# Fitting a minibinder to an ANTAR domain-containing protein

The surface this binder covers is mostly helical. Alanines and glycines leave shallow places for side chains to rest, leucines and a phenylalanine supply a greasy patch, and acidic residues lie alongside. It belongs to an ANTAR domain-containing protein from Methylobacterium.

Target sequence: MARTHDDLLDEVDRGIAMGEANSTALTAAIIGLTGAGCDATEFETALRDTRNALATLRRQRWAIPARATKP

Starting minibinder, 90 residues: DNDDDDDYDDIILIIIIIALLIIIPQQLPFYFFVAQLTGEDPRRAYERAVRLTDKLEEVLESIEDPEAREALRRPVEELKEEIKEAEEEL

Folding the sequences together gives this model.
């Protein structure tokens, strides 16, 4: 069982996909809540945090290819 | 039409609640995964999920149609219990 670059890449890619789906859904919810006159502040904070987590995952995703070029 | 005002707002809120019932529980595994990679404290993800769920309950109470509000109450309460139980795993 190879728990190597490919396994880590798959996990990070799944995390990025999950974060992107969450970001899209939060954005739609914020727009809908705001349009309905509801307070969306907590969801806006969650969206910001989701985007920060995505930036972290994407940074790690890039590091994997860069490491392969440094041996 | 007059029906559009009440039904339209309730319909939008119902759709948002259903979407959030799916998304809020995904916040935990997403942030736990990120915390595992970065060494960050996963308790912040738990606390955010609690706040989002409390806010979801407030949105539920904004629904004017009492039948729709009561139909969605049980899934929202079940989500609250799932989030509370997740704290025991921290």
């Amino acid at each position: 069982m190879a728990r190597t670059h490919d396994d880590l890449l798959d996990e990070v890619d799944r995390g990025i996909a999950m974060g992107e789906a969450n970001s899209t859904a939060l954005t739609a919810a914020i727009i809908g809540l705001t349009g309905a006159g509801c307070d969306a502040t907590e969801f806006e904070t969650a969206l910001r945090d989701t985007r920060n987590a995505l930036a972290t995952l994407r940074r790690q995703r890039w590091a994997i290819p860069a490491r392969a070029t440094k041996p | 039409d007059n029906d559009d005002d009440d039904d339209y707002d309730d319909i939008i809120l119902i759709i948002i609640i259903i979407a959030l019932l799916i998304i809020i529980p995904q916040q935990l595994p997403f942030y736990f995964f990120v915390a595992q990679l970065t060494g960050e404290d996963p308790r912040r993800a738990y606390e955010r999920a609690v706040r989002l769920t409390d806010k979801l309950e407030e949105v539920l109470e904004s629904i004017e149609d009492p039948e729709a509000r009561e139909a969605l109450r049980r899934p929202v309460e079940e989500l609250k219990e799932e989030i509370k139980e997740a704290e025991e795993e921290l």

Every structure and outcome here comes from computation, and none from measurement. Each round makes substitutions in the parent sequence, meaning the best binder so far, and is judged against it.

## Helix 1 and the neighbouring helices

Q: In the model, do F30W, R48Q and E67D together tighten or loosen the complex?

A: Neither; predicted binding is about the same, and the parent stays. In binder helix 1, Trp30 keeps the phenylalanine's contacts with target Met18, Gly19, Thr50, Ala53 and Leu57, reaches Leu54, and hydrogen-bonds to the Gly15 backbone. In helix 2, Gln48 replaces a salt bridge to target Asp49 with a hydrogen bond, while position 67 in helix 3 stays off the interface. Gains and losses may cancel.

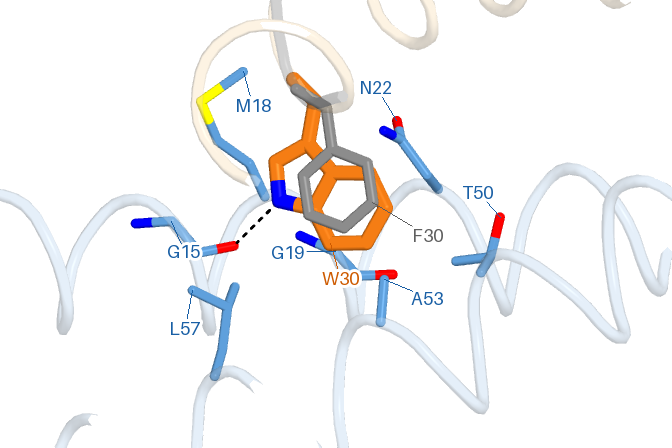
F30W is shown with the old side chain gray, the new one orange, and target residues, including Gly15, Met18 and Leu57, blue. Dashes in these pictures mark polar contacts in a single prediction; some don't hold up in repeat predictions, and the text doesn't count them.

Q: Before we order I23V with Q26L and R51Y, would the combination hurt binding?

A: Yes, predicted binding suffers, so it is dropped. The shorter binder Val23 keeps target Ala25 but loses Asn22. Binder position 26 only grazes the target either way. Binder Tyr51 lies against target Glu42 as the arginine did, but without a complementary charge. Lost reach or lost charge could be responsible.

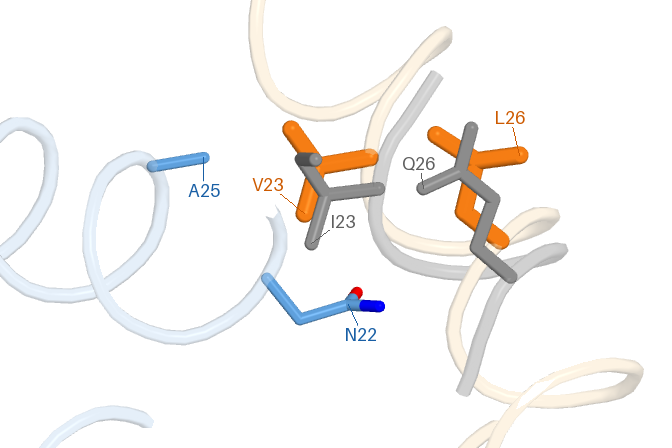
I23V and Q26L appear beside target Asn22 and Ala25.

Q: Could I23L with Q26L weaken the interaction?

A: Unlikely; it is predicted to stay similar, and the parent stands. Binder Leu23 also loses target Asn22, but keeps Ala25 and reaches Leu26 and Phe43. Because Q26L is tolerated here, the previous loss more plausibly involves I23V or R51Y.

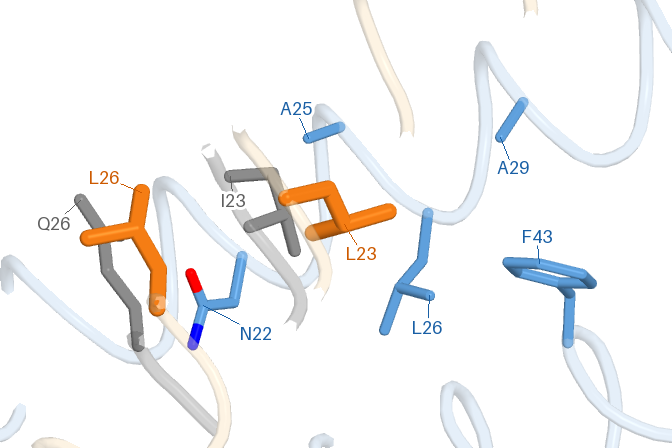
I23L and Q26L are drawn with target Asn22, Ala25, Leu26, Ala29 and Phe43.

## Around the target's loop

Q: Does D9Y enhance binding?

A: No, computed binding is essentially unaltered, so the parent stays. Binder Asp9, early in helix 1, has no lasting target contact, and the larger tyrosine merely brushes target Ala36.

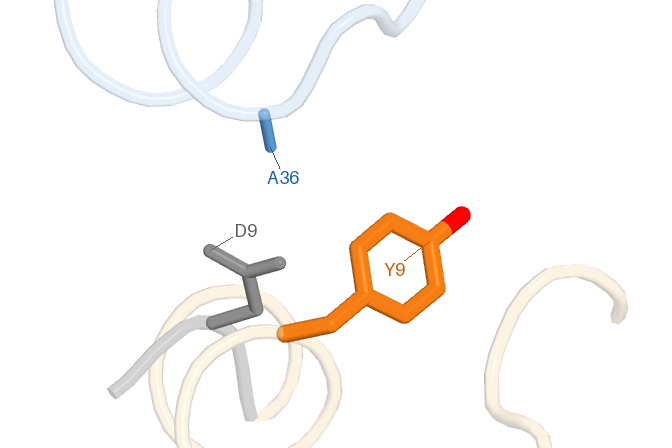
D9Y is shown near target Ala36.

Q: Is L13I likely to make the binder stickier?

A: No, predicted binding is unchanged, and leucine remains. Binder Leu13 skims target Leu33, Ala36 and Cys38, whereas isoleucine skims only Ala36. Such light contacts probably leave little to lose.

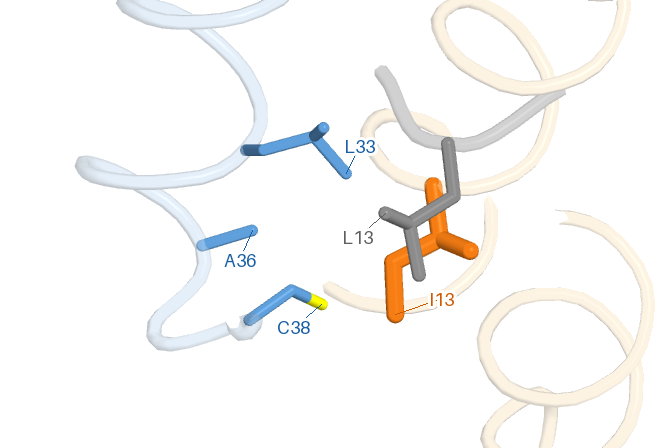
L13I appears with target Leu33, Ala36 and Cys38.

Q: Can the L56A variant out-bind the parent sequence?

A: No, it ties in the prediction and is set aside. Shortening Leu56 in binder helix 2 removes a faint contact with target Phe43. Elsewhere, binder Val59 leaves target Leu33, and binder Gln26 gains a backbone hydrogen bond with target Asn22. Position 56 seems peripheral.

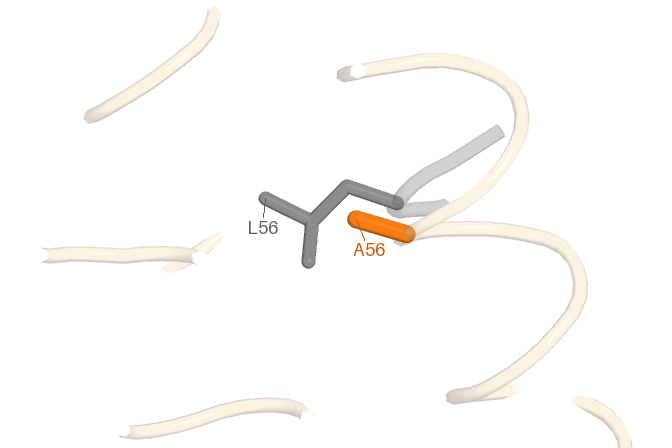
L56A is shown with no target residue close enough to draw.

Q: Does K55S tighten or loosen the modelled complex?

A: Neither; predicted binding holds, and lysine stays. Binder Ser55 gives up the salt bridge to target Asp39 but still meets Glu42 and Phe43. A charge pair with a loop residue may be worth little, since water competes for exposed charges.

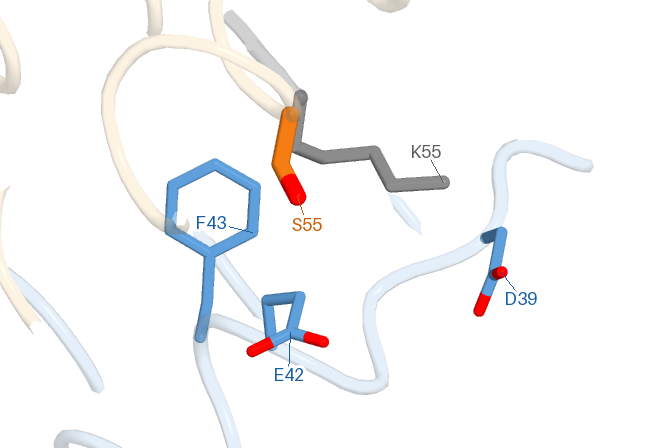
K55S is drawn beside target Asp39, Glu42 and Phe43.

## The middle of the interface

Q: Before D9Y with Y31M goes on the order sheet, does the pair hurt binding?

A: No, it is predicted to help, and this variant becomes the parent sequence. Tyr31, in binder helix 1, rests against target Asp49 and Ala53 and hydrogen-bonds to Thr50 and the nearby backbone; methionine only brushes Asp49 and Ala53. Meanwhile, binder Gln27 gains a hydrogen bond to target Thr50 and binder Ile24 settles against target Phe43, although binder Val59 leaves target Leu33.

D9Y alone is neutral, which points to Y31M, by itself or in combination. Perhaps flexible methionine lets its neighbours seat better than the rigid ring does.

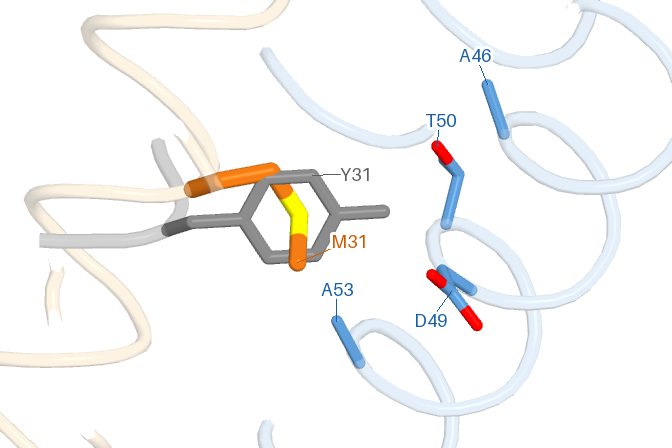
Y31M is shown with target Ala46, Asp49, Thr50 and Ala53.

Q: Could Q27H weaken the interaction?

A: Unlikely; the model has it strengthening the interaction, and His27 joins the parent. Like the glutamine, this binder histidine hydrogen-bonds to target Thr50, but it also bonds to Asn22 and lies against Asn22 and Ala46. A compact ring with both a donor and an acceptor plausibly suits this partly polar spot. Nearby, binder Phe30 gains contact with target Gly15, and binder Met31 with target Asp49.

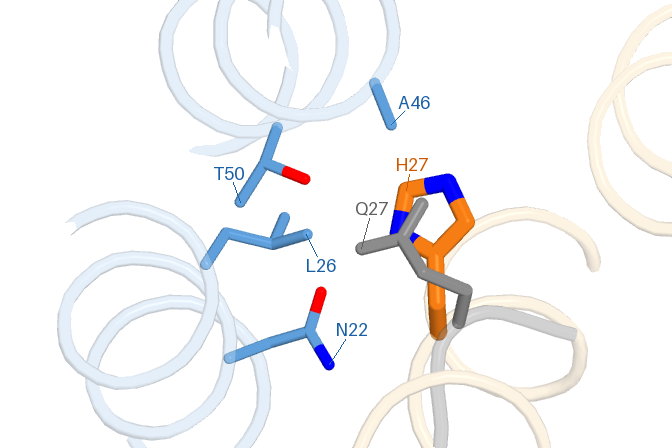
Q27H appears among target Asn22, Leu26, Ala46 and Thr50.

## The alanine-rich stretch and the acidic flank

Q: Does the I16L variant enhance binding?

A: No, predicted binding is unaltered, and this round leaves the parent as it is. Either isomer at binder position 16 covers target Gly32 and Leu33. Hydrogen bonds from binder Ile23 to target Asn22 and from binder His27 to target Thr50 disappear without evident cost.

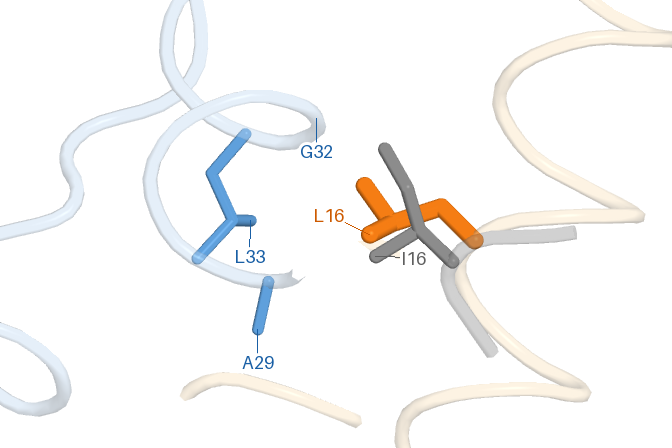
I16L is drawn with target Ala29, Gly32 and Leu33.

Q: Are I16L, A19L and R48Q together likely to make the binder stickier?

A: Yes, stickier by prediction, and all three are carried forward. Binder Leu19 reaches target Ala28 and Ala29, where alanine makes no steady contact, and binder Leu16 also meets Ala29. Binder Gln48 trades the arginine's salt bridges with target Glu42 and Asp49 for a hydrogen bond to Asp49, which now pairs with binder Arg44. Binder His27 loses target Asn22.

Covering small nonpolar residues with leucines is a plausible benefit, as is rearranging the charge pairs, but no substitution can take the credit alone.

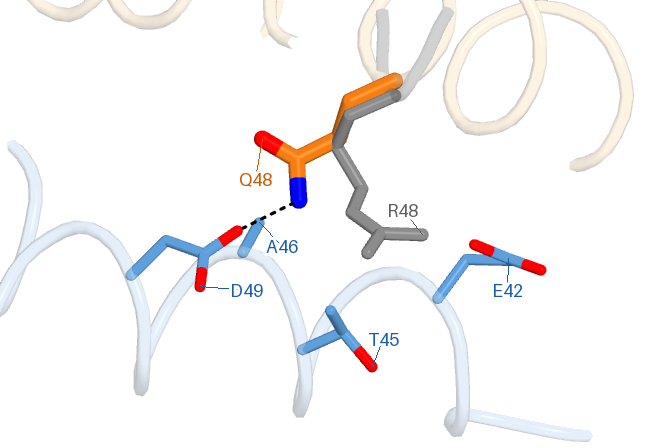
R48Q is shown beside target Glu42, Thr45, Ala46 and Asp49.

## Target Phe43 and its surroundings

Q: Can a variant with L20W, Q26H and V34Y out-bind the parent sequence?

A: No, it falls far short in the model and is discarded. Binder Trp20 keeps target Phe43 and adds Leu26 and Ala29, yet binder Ile24 loses target Phe43 and binder Leu19 loses target Ala28. Binder His26 lacks the backbone hydrogen bond with target Asn22, and binder Tyr34 exchanges target Leu57 for Thr56. The bulky rings may prop the helices apart, though their effects cannot be separated.

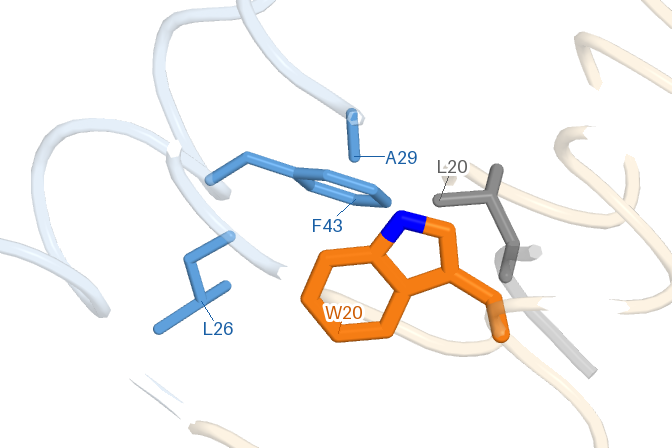
L20W appears with target Leu26, Ala29 and Phe43.

Q: Do L19A, H27N and K55R tighten or loosen the modelled complex?

A: Neither; computed binding is similar, so the parent stays. Binder Ala19 loses target Ala28 and Ala29, binder Asn27 swaps contact with target Ala46 for a hydrogen bond to Thr50, and binder Arg55 shifts from target Asp39 to Glu42 while keeping Phe43. Either Leu19 matters less than its contacts suggest, or the other substitutions compensate.

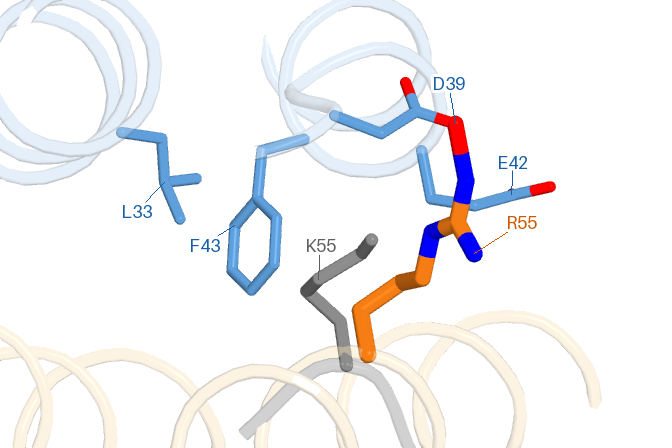
K55R is drawn with target Leu33, Asp39, Glu42 and Phe43.

Q: Before we order L20A with V34A and L52R, would they hurt binding?

A: Yes, predicted binding suffers greatly, and none is kept. Binder Ala20 scarcely reaches target Phe43, and binder Ala34 only grazes target Ala53 and Leu57. Binder Arg52 forms a salt bridge with target Glu42 but abandons the leucine's contacts with Phe43 and Ala46. The new charge pair apparently cannot repay so much lost nonpolar packing.

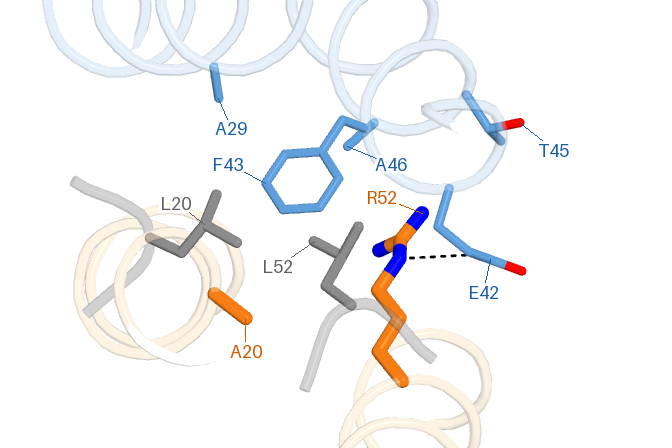
L52R and L20A are shown with target Ala29, Glu42, Phe43, Thr45 and Ala46.

Q: Could L37I, R51M and L52F together weaken the interaction?

A: Yes, the predicted weakening is large, and the parent stands. Binder Ile37 retains only a light touch on target Gln60, and binder Met51 cannot form the salt bridge to target Glu42. Binder Phe52 adds target Leu26 to the leucine's contacts, but binder Ile24, His27 and Lys55 lose target Phe43, Ala46 and Asp39, respectively. Crowding by the ring is one possible cause, and the missing charge is another.

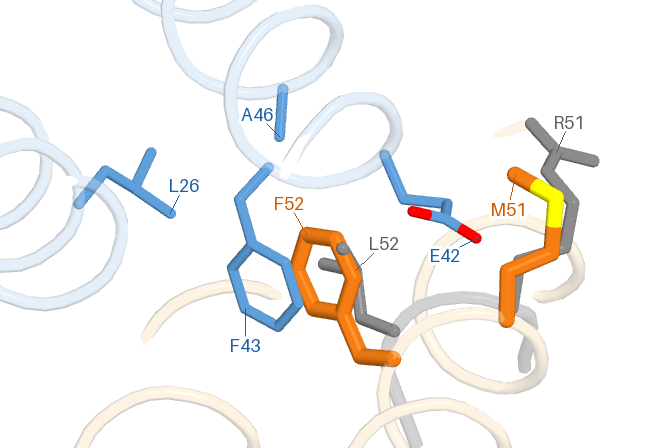
L52F and R51M appear beside target Leu26, Glu42, Phe43 and Ala46.

## Helix ends and the periphery

Q: Does P42G enhance binding?

A: No, modelled binding is unaltered, and proline remains. Neither residue at this position in binder helix 2 has a steady target contact. Binder Met31 gains contact with target Ala53, to no apparent benefit.

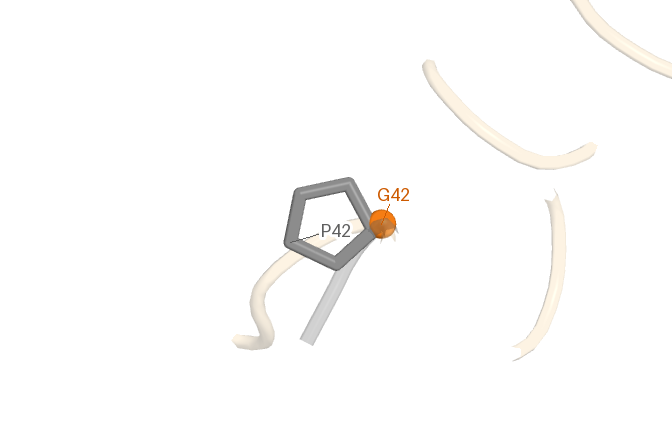
P42G is shown with no target residue near enough to draw.

Q: Is L90D likely to make the binder stickier?

A: No, it is predicted to be less sticky and is dropped. The binder's last residue lies in a loop, with no lasting target contact before or after. Binder Met31 again picks up target Ala53, so the contacts do not explain the loss.

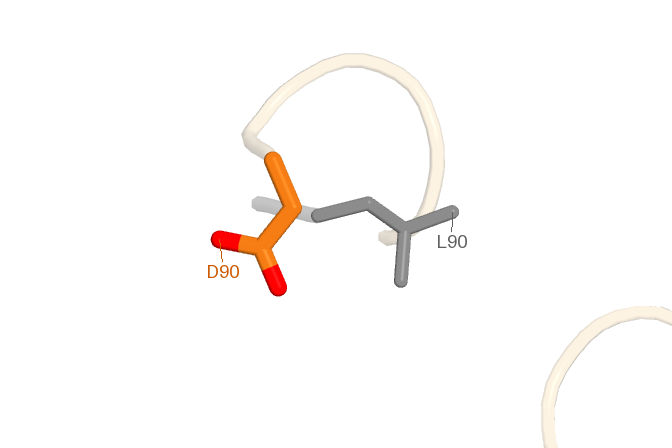
L90D is drawn without target residues, since none lies close enough.

Q: Can L20P with L37V out-bind the parent sequence?

A: No, it falls short in the prediction, and the parent stays. Binder Pro20 still meets target Phe43, and binder Val37 rests on target Leu57 as well as Gln60. However, binder Tyr9 loses target Ala36 and binder Ile24 loses target Phe43. Proline lacks the backbone hydrogen a helix needs and may distort helix 1, although this round does not isolate it.

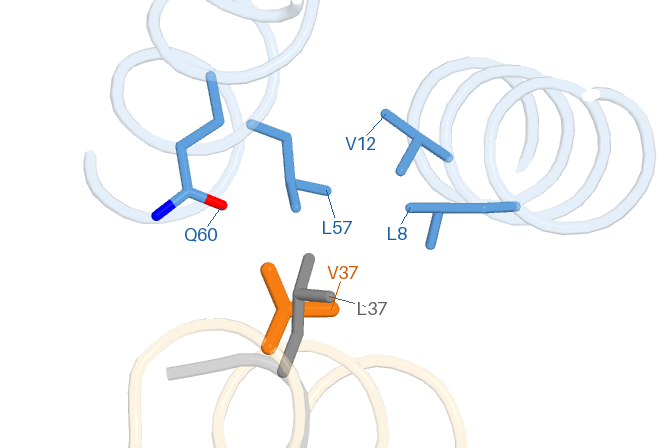
L37V appears with target Leu8, Val12, Leu57 and Gln60.

## The whole interface

The best design carries D9Y, I16L, A19L, Q27H, Y31M and R48Q. It is predicted to bind far better than the start, with a confidently modelled interface.

Final sequence: DNDDDDDYYDIILIILIILLLIIIPQHLPFMFFVAQLTGEDPRRAYEQAVRLTDKLEEVLESIEDPEAREALRRPVEELKEEIKEAEEEL

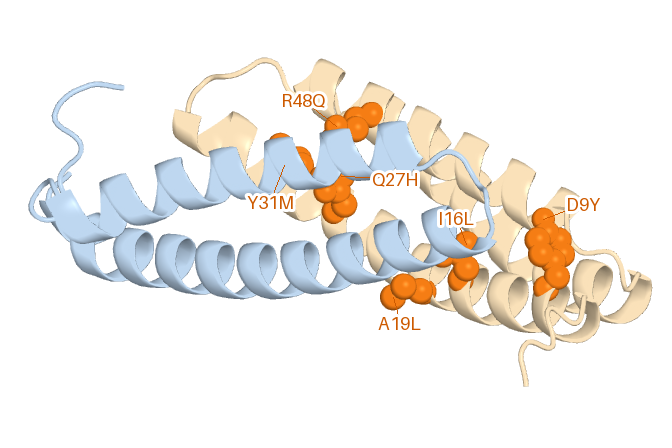
The final complex shows the target in pale blue and the binder in pale orange, with side chains that differ from the start as orange spheres.

The predictions favor a long nonpolar face on binder helix 1. Leu16, Leu19 and Ile23 cover the target's alanine-rich stretch from Ala25 to Leu33, while binder Phe30, Phe33 and Val34 gather around target Leu57. Target Phe43 is met by medium-sized aliphatic side chains: binder Leu20, Ile24 and, from helix 2, Leu52.

In the middle, the predictions prefer histidine to glutamine at binder position 27 and, alongside Tyr9, methionine to tyrosine at 31. Along the acidic flank, the favored design offers binder Arg44 and Gln48 to target Asp49, and binder Arg51 to target Glu42. The salt bridge to target Asp39 appears dispensable.

The predictions disfavor combinations that shrink, enlarge or charge the side chains at binder positions 20, 34 and 52, remove Arg51, or put proline at 20, though each warning comes from substitutions made together. Aspartate at binder position 90 is disfavored on its own. Overall, the modelled target seems to prefer side chains that fit its shallow surface while leaving their neighbours seated.